Student: The target is regulator of ribonuclease activity B: MKDQIRLAQQDTSTIIEELLEDGSDPHALYIIEHHISSQHFDKLEKVAVEAYKLGYEATDPDEDIDDAGNVIIAFDIVTESLLNAELINAQIAEIIALTTQFGVTYDGWGTYFEDGNDNDFDEAELMETLH

The starting nanobody, numbered sequentially like the target, is: QVQLVETGGGLVQAGGSLRLSCAASGSTYRIRAMGWFRQAPGKEREFVATIHLRSGITYYADSVKGRFTISRDNGKNMVYLQMHSLKPEDTAIYYCAATKGHYGPRRRHYDYWGQGTQVTVSS

Structure prediction before any mutation:
């Protein structure tokens, strides 16, 4: 678990530097999406319940096919956060503790690019797709 | 292991319309967004449009707003670019792109790329 968390956190500062260099607003709140997956839906549900208790939201699950041809189920654990390495790394550590506890895979995180300009992106509409 | 294949390019008269398609295959369950870029001869690849696959929210370059529409299939594996009111300056190779991470208008936001499809707009 300690090594998994360190590896998952190692690129956060570089990713944030690239987003800021590309013009992301450092003072905006971003929707941070932590992707998790498993072949076992019941394990994913347990993670979602514990994440909800910690203040996160979860998307509806998706079914898909992995590289080996097996059915895999996935959803995002979602929160609003400043684009800040300490905050995002804390989220990573917290979610990996849950995924390790229940035996599911942590697949990384992502966010929408926010540049502070007048964009068509509707953050409120995105939040409405969450549960 | 994501593969992207563009179709629908071709020759069209100015003022005409064209629809491009992009099919994603392989390990697609973690694709967060798909988009379109284009490259005219002697120019750098430039952003056209992107769509967040789960929400359907879209983002466009200013040069195509009101003329181009990006959309997705309900299965998340197909993305379309509907182009109207085409101009000779829209002539380019159009590339489909996808990301599993963050997404936006920059080329480096995208992890996967198609081979491109040619769009030629004649006067």
């Amino acid at each position: 678990m300690k090594d998994q968390i360190r590896l998952a956190q190692q690129d956060t500062s570089t990713i944030i530097e690239e987003l800021l260099e590309d013009g992301s607003d450092p003072h905006a709140l971003y929707i941070i999406e932590h992707h998790i997956s498993s072949q076992h839906f019941d394990k994913l549900e347990k993670v979602a319940v514990e994440a909800y208790k910690l203040g996160y939201e979860a998307t509806d699950p998706d079914e898909d096919i992995d590289d080996a041809g097996n059915v895999i189920i996935a959803f995002d654990i979602v929160t609003e956060s400043l684009l800040n390495a300490e905050l995002i790394n804390a989220q990573i550590a917290e979610i990996i503790a849950l995924t390790t506890q229940f035996g599911v895979t942590y697949d990384g995180w992502g966010t929408y690019f926010e540049d502070g300009n007048d964009n068509d992106f509707d953050e409120a509409e995105l939040m409405e797709t969450l549960h | 292991q994501v593969q992207l294949v563009e179709t629908g390019g071709g020759l069209v008269q100015a003022g005409g319309s064209l629809r491009l398609s992009c099919a994603a295959s392989g390990s697609t369950y973690r694709i967060r967004a798909m988009g379109w870029f284009r490259q005219a001869p002697g120019k750098e690849r430039e952003f056209v449009a992107t769509i967040h696959l789960r929400s359907g929210i879209t983002y466009y370059a200013d040069s195509v707003k009101g003329r181009f529409t990006i959309s997705r299939d309900n299965g998340k594996n197909m993305v379309y670019l509907q182009m109207h009111s085409l101009k000779p300056e829209d002539t380019a190779i159009y590339y489909c792109a996808a990301t599993k991470g963050h997404y936006g208008p920059r080329r480096r936001h995208y992890d996967y790329w198609g081979q491109g499809t040619q769009v030629t707009v004649s006067s």

How does it sit?

Tutor: Every structure and binding outcome here is computed, not measured. The nanobody's CDR1 and CDR2 lie against acidic strands, with arginines pairing with target Glu33, Asp62, Asp76 and Asp107. CDR3 runs along the target's Thr111–Phe113 loop and reaches the helix bearing Glu18 and Asp22. Each design is compared with the template, the best so far.

Student: Take p.Arg108Ile in CDR3. The arginine hydrogen-bonds to target Glu18's backbone and forms salt bridges with Glu21 and Asp22.

Tutor: It underperforms in silico, with no reliable binding mode. Isoleucine cannot pair with that acidic helix, which may matter in this pose.

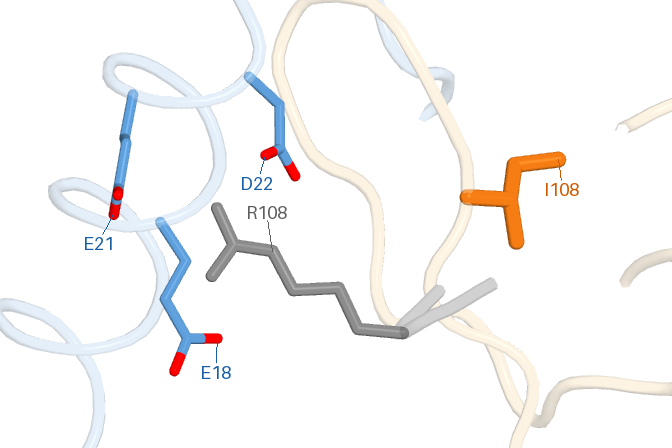
p.Arg108Ile, overlaid on the earlier pose near target Glu18, Glu21 and Asp22, with the old side chain gray, the new orange and target residues blue. In every panel, a dashed line is a polar contact in that particular model; the discussion ignores those that don't recur across predictions.

Student: And p.Arg54Asn/p.Gly101Phe/p.Tyr103Ser? Arg54 pairs with target Asp62 and Asp76, Gly101 grazes Trp109–Thr111, and Tyr103 lies against Thr111 and Tyr112, making backbone bonds to Thr111 and Phe113.

Tutor: This comes out behind in the prediction, and its placement is uncertain. Lost charge, added bulk or the missing ring could each be responsible.

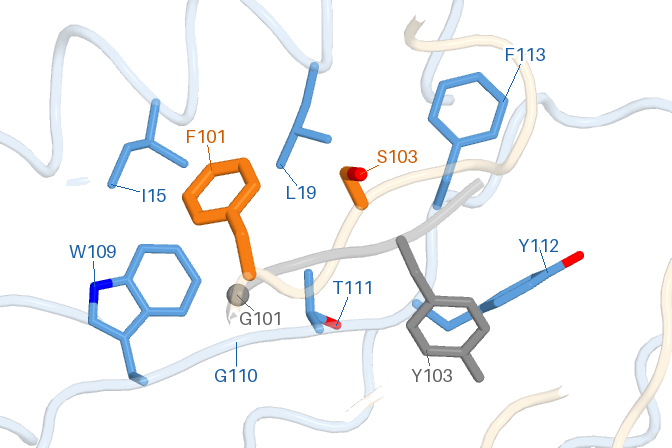
p.Gly101Phe/p.Tyr103Ser, overlaid on the earlier pose beside target Trp109–Phe113.

Student: What about p.Ser55Ala/p.His102Pro/p.Tyr103Phe? Ser55 brushes target Leu126 and Thr129, His102 rests on Ile15, Leu19 and Thr111, and Tyr103 follows the loop as before.

Tutor: The trio is expected to reduce affinity, and no dependable pose emerges. Proline might distort CDR3, but no substitution is isolated.

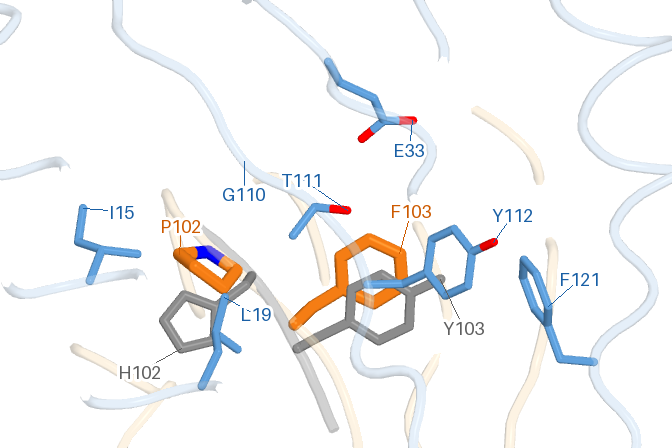
p.His102Pro/p.Tyr103Phe near target Ile15, Leu19, Thr111 and Tyr112.

Student: CDR3's Pro105 sits against target Phe113. How does p.Pro105Met do?

Tutor: It underperforms in silico and cannot be placed with confidence. Proline's rigid ring may hold a loop shape that flexible methionine does not.

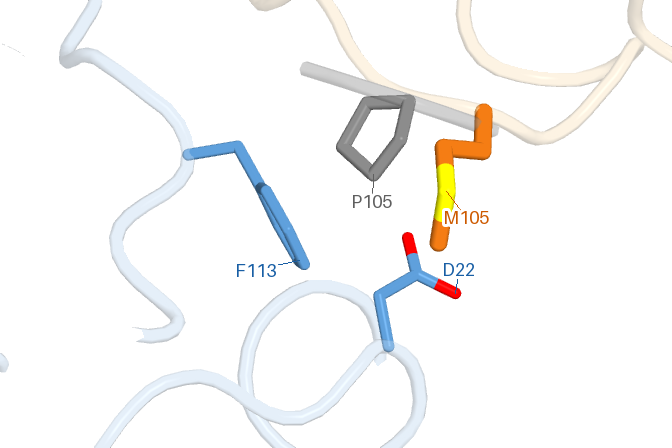
p.Pro105Met beside target Asp22 and Phe113.

Student: In CDR1, Arg30 makes a salt bridge with target Asp107. What of p.Arg30Lys?

Tutor: That is expected to enhance affinity, and it becomes the template. Lysine only skims target His35 and Asp107, but binder Ser27 gains a hydrogen bond to target Asp67, and binder Tyr29 engages target His35 and Asp66. Perhaps the slimmer cation lets CDR1 settle.

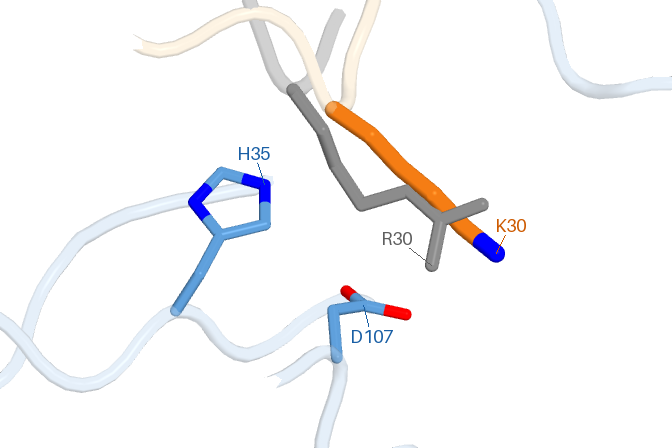
p.Arg30Lys near target His35 and Asp107.

Student: Consider p.Gly26Ser/p.Arg32Gln/p.Tyr59Asn. Gly26 grazes target Ile65, Arg32 pairs with Glu33 and Asp76, and Tyr59 leans on Tyr112.

Tutor: In the prediction it comes out behind. Ser26 brushes target Asp64, Gln32 rests on His35 without the salt bridges, and Asn59 has no lasting contact. Losing the charge or the ring could explain it.

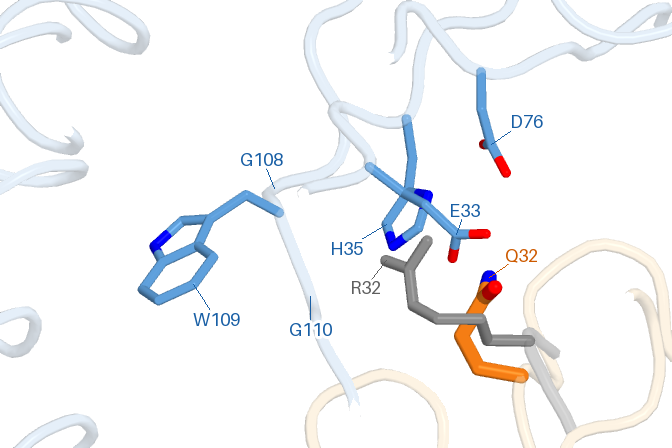
p.Arg32Gln near target Glu33, His35 and Asp76.

Student: Tyr103 still hugs target Thr111–Phe113. What does p.Tyr103Trp do?

Tutor: It is about level in silico, so the template stays. Tryptophan keeps the backbone bonds and contacts target Tyr112 and Phe121, suggesting room for a larger ring but no reward.

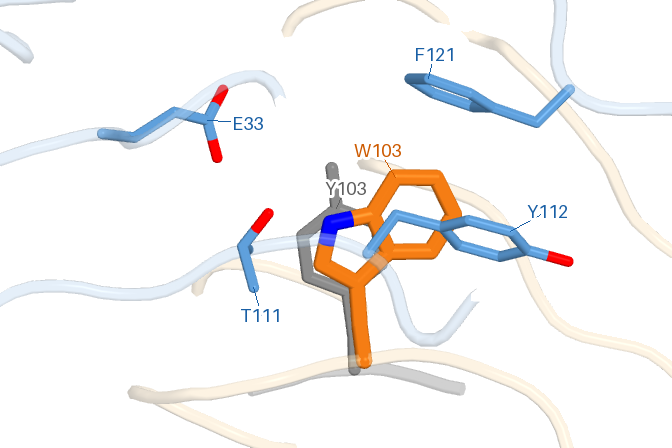
p.Tyr103Trp near target Thr111, Tyr112 and Phe121.

Student: And p.Gly101Asp/p.Tyr103Pro/p.His109Pro? Gly101 skims target Trp109 and Gly110, Tyr103 has its backbone bonds, and His109 bonds to Asp22 and touches Phe113.

Tutor: It falls far behind in the prediction, without a credible pose. Proline lacks a backbone hydrogen to donate, and aspartate adds charge against an acidic target; either might hurt.

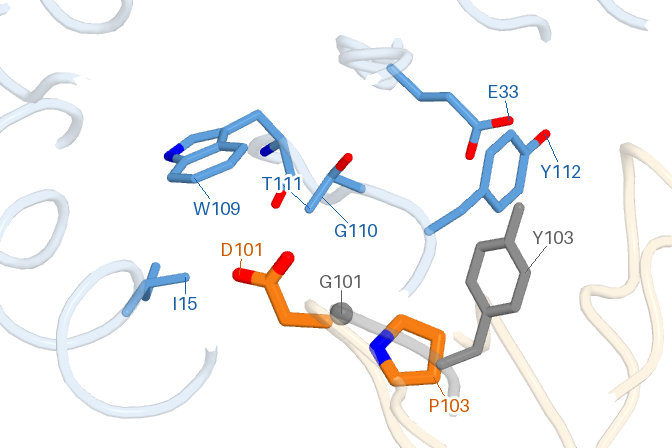
p.Gly101Asp/p.Tyr103Pro beside target Trp109–Tyr112.

Student: What about p.Tyr103Phe alone, removing just the hydroxyl from the ring against target Thr111 and Tyr112?

Tutor: It strongly outperforms in silico and is the new template. The pose shifts: Phe103 rests on target Tyr112 without the backbone bonds, binder His52 joins it there, and CDR1 gains hydrogen bonds to target Asp64 and Asp67. Binder Arg108 and His109 release target Asp22. A less polar ring may suit this spot, though the contacts do not fully explain the gain. Its earlier companion substitutions apparently masked the benefit.

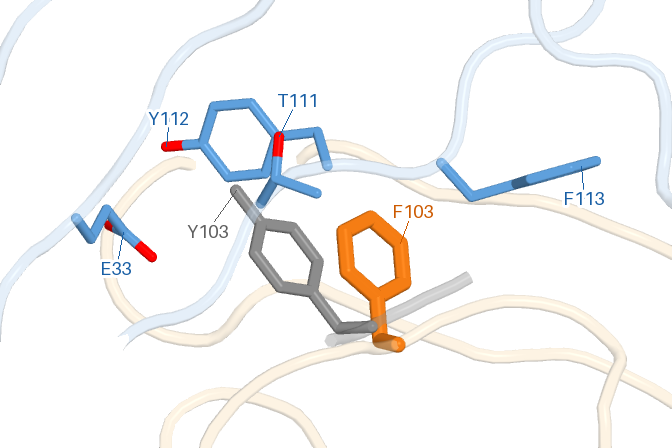
p.Tyr103Phe near target Glu33 and Thr111–Phe113.

Student: CDR2's His52 now hydrogen-bonds to target Glu33 and Tyr112. How does p.His52Leu fare?

Tutor: It is expected to reduce affinity sharply. Leucine hardly reaches target Glu33, the pose moves, and CDR1 loses those recent bonds. The position probably needs a hydrogen-bonding side chain.

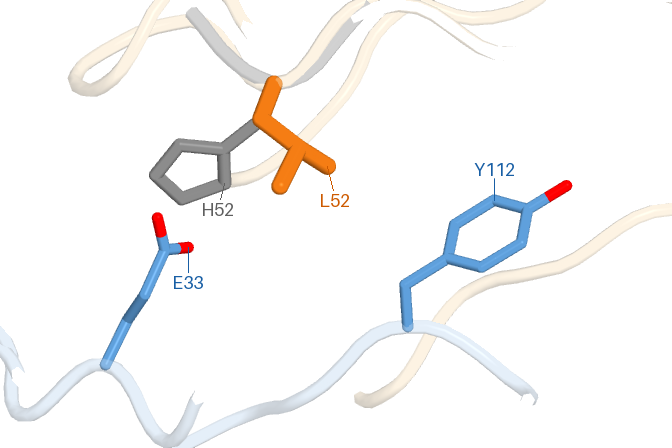
p.His52Leu near target Glu33 and Tyr112, with the old binder overlaid on the new pose.

Student: Take p.Tyr29Leu. This CDR1 tyrosine covers target Ser37, Asp64, Asp66 and Ile72, and its backbone bonds to His35 and Asp64.

Tutor: Leucine underperforms in silico. It touches target Asp62, Asp64 and Ala74 but loses both backbone bonds. A broad ring seems to fit these strands better.

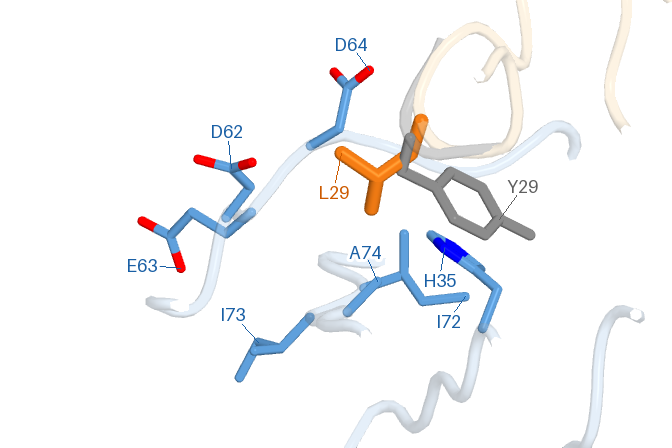
p.Tyr29Leu near target His35, Asp62, Asp64, Ile72 and Ala74.

Student: And p.Gly26Asp/p.Tyr29Phe/p.Arg108Ser? Gly26 skims target Asp64 and Ile65, Tyr29 sits as just described, and Arg108 now pairs with Glu18.

Tutor: Together they come out behind in the prediction. Asp26 makes no stable contact, Phe29 keeps most of the packing but loses target His35 and Asp66, and Ser108 only brushes Glu18. Their effects cannot be separated.

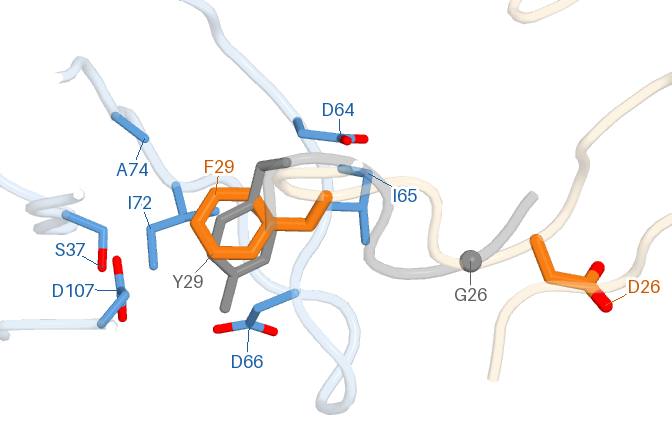
p.Gly26Asp/p.Tyr29Phe near target Ser37, Asp64–Asp66 and Ile72.

Student: What of p.Gly101Asp alone, where glycine lightly touches target Trp109–Thr111?

Tutor: A large reduction in affinity is expected. Aspartate's contacts are equally faint, but binder His52 stops packing against target Tyr112, and binder Arg106 loses target Glu18 and Glu21. The negative charge, or the loss of glycine's flexibility, may unsettle CDR3.

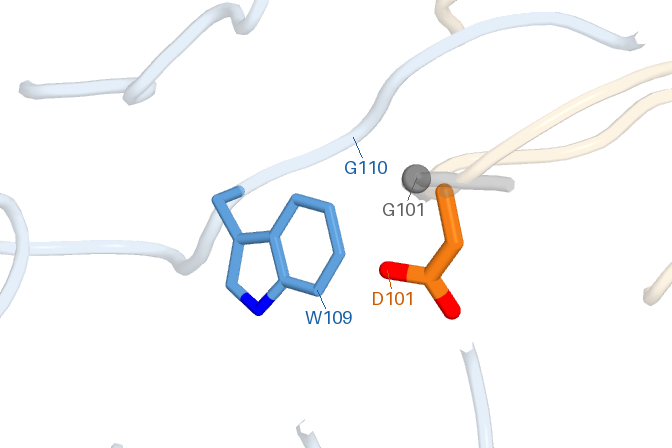
p.Gly101Asp beside target Trp109 and Gly110.

Student: Consider p.Ser55Asp/p.Thr58Ser/p.Phe103Asp. Ser55 grazes target Tyr112, Thr58 has no regular partner, and Phe103 rests on Tyr112.

Tutor: It underperforms heavily in silico. The pose shifts, Asp55 and Ser58 hold no contact, and Asp103 merely skims the target loop. Trading a ring for a carboxylate is a plausible cause, though not an isolated one.

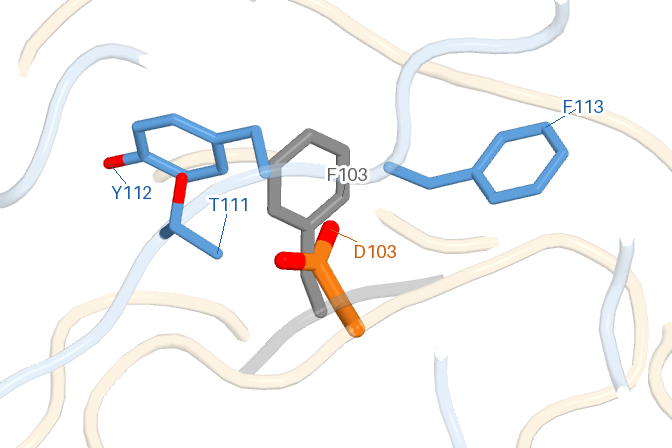
p.Phe103Asp near target Thr111–Phe113.

Student: CDR2's Ile57 lies against target Tyr112 and Phe121. What does p.Ile57Ala do?

Tutor: Predicted affinity is about unchanged, and the template stays. Alanine only grazes target Tyr112 and Phe113, while CDR1 trades some contacts for others. The isoleucine's bulk appears dispensable.

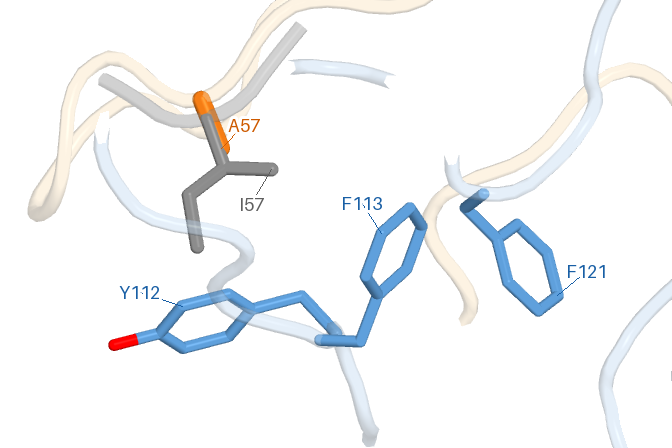
p.Ile57Ala near target Tyr112, Phe113 and Phe121.

Student: And p.Ser55Gly/p.Thr58His/p.Arg108Ser? Ser55 brushes target Tyr112, Thr58 is unpartnered, and Arg108 pairs with Glu18.

Tutor: This comes out ahead in the prediction and becomes the template. His58 hydrogen-bonds to target Asp120, Gly55 skims Leu126, and Ser108 has no lasting contact. Binder His102 and Phe103 also gain contacts with target Thr111. The histidine's new bond may help, but credit belongs to the set. Arg108 is evidently not essential here.

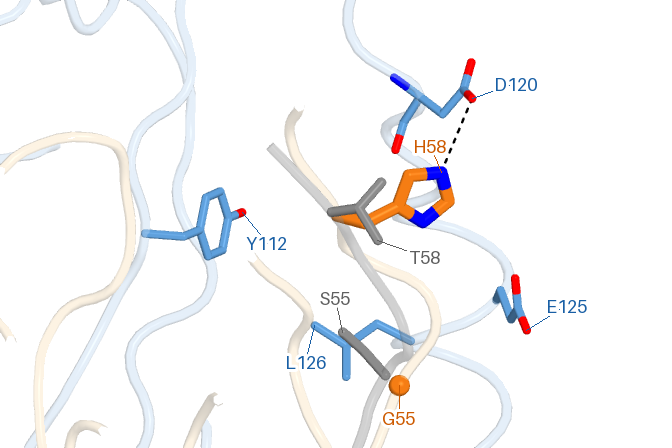
p.Ser55Gly/p.Thr58His near target Tyr112, Asp120 and Leu126.

Student: Take p.Lys30Arg/p.Tyr59Leu/p.His102Leu. Lys30 now pairs with target Asp107, Tyr59 touches Phe113 and Asn119, and His102 contacts Ile15, Trp109 and Gly110 and bonds to Thr111's backbone.

Tutor: These are expected to reduce affinity greatly, and no trustworthy pose results. They undo a favorable substitution and remove two polar rings, so the cost may be shared.

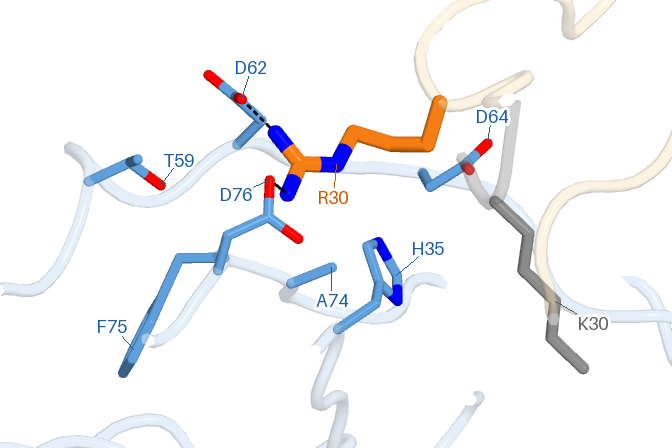
p.Lys30Arg near target His35, Asp62, Asp64 and Asp76.

Student: What about p.Arg54His in CDR2? The arginine rests on target Thr59 and pairs with Asp62 and Asp76.

Tutor: It roughly ties in silico, so it is not kept. Histidine hardly touches target Asp62, suggesting those salt bridges contribute less than their appearance implies.

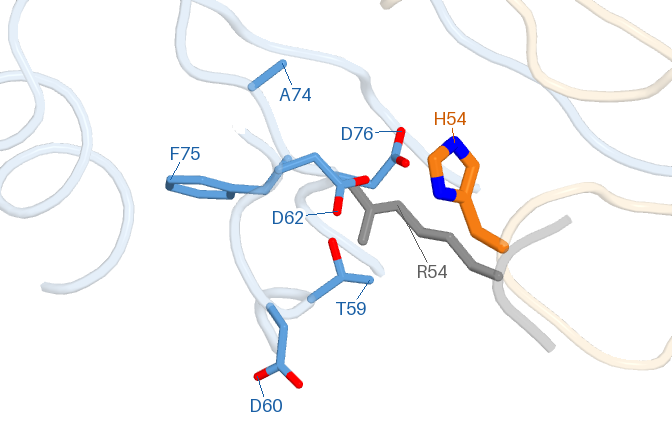
p.Arg54His near target Thr59, Asp62 and Asp76.

Student: Which design is best overall?

Tutor: The one carrying p.Arg30Lys/p.Ser55Gly/p.Thr58His/p.Tyr103Phe/p.Arg108Ser. It far outperforms the start in silico, with a confidently predicted interface in which Phe103 again makes the backbone bonds.

Its sequence is: QVQLVETGGGLVQAGGSLRLSCAASGSTYKIRAMGWFRQAPGKEREFVATIHLRGGIHYYADSVKGRFTISRDNGKNMVYLQMHSLKPEDTAIYYCAATKGHFGPRRSHYDYWGQGTQVTVSS

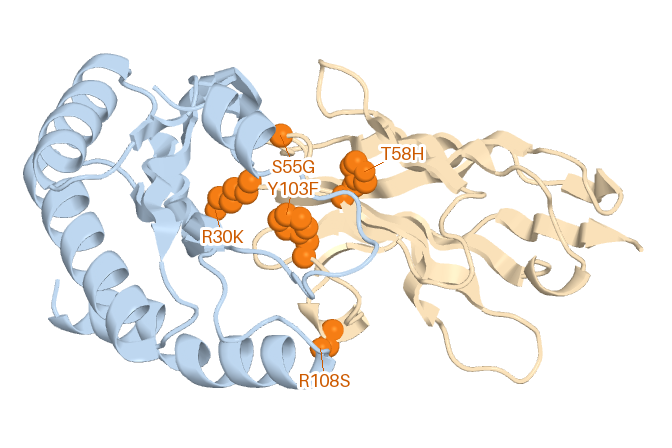
The final complex, with the target pale blue, the binder pale orange and the changed side chains as orange spheres.

Student: So what does this target want from a binder?

Tutor: The predictions favor aromatic packing supported by polar contacts to its acids. In CDR1, that means tyrosine at 29 across the target's strands and lysine at 30 near target Asp107. In CDR2, it means histidine at 52 bonding to target Glu33. In CDR3, it means glycine at 101, proline at 105 and a ring at 103, preferably phenylalanine, against target Thr111 and Tyr112.

Binder Arg32, His58, Tyr59 and His102 look useful, but were only changed in combinations. Binder positions 54 and 57 tolerate smaller residues, and the value of Arg108 seems to depend on context. The predictions disfavor leucine at 29 or 52 and aspartate at 101 and, less certainly, new prolines in CDR3 or further acids facing this already acidic surface.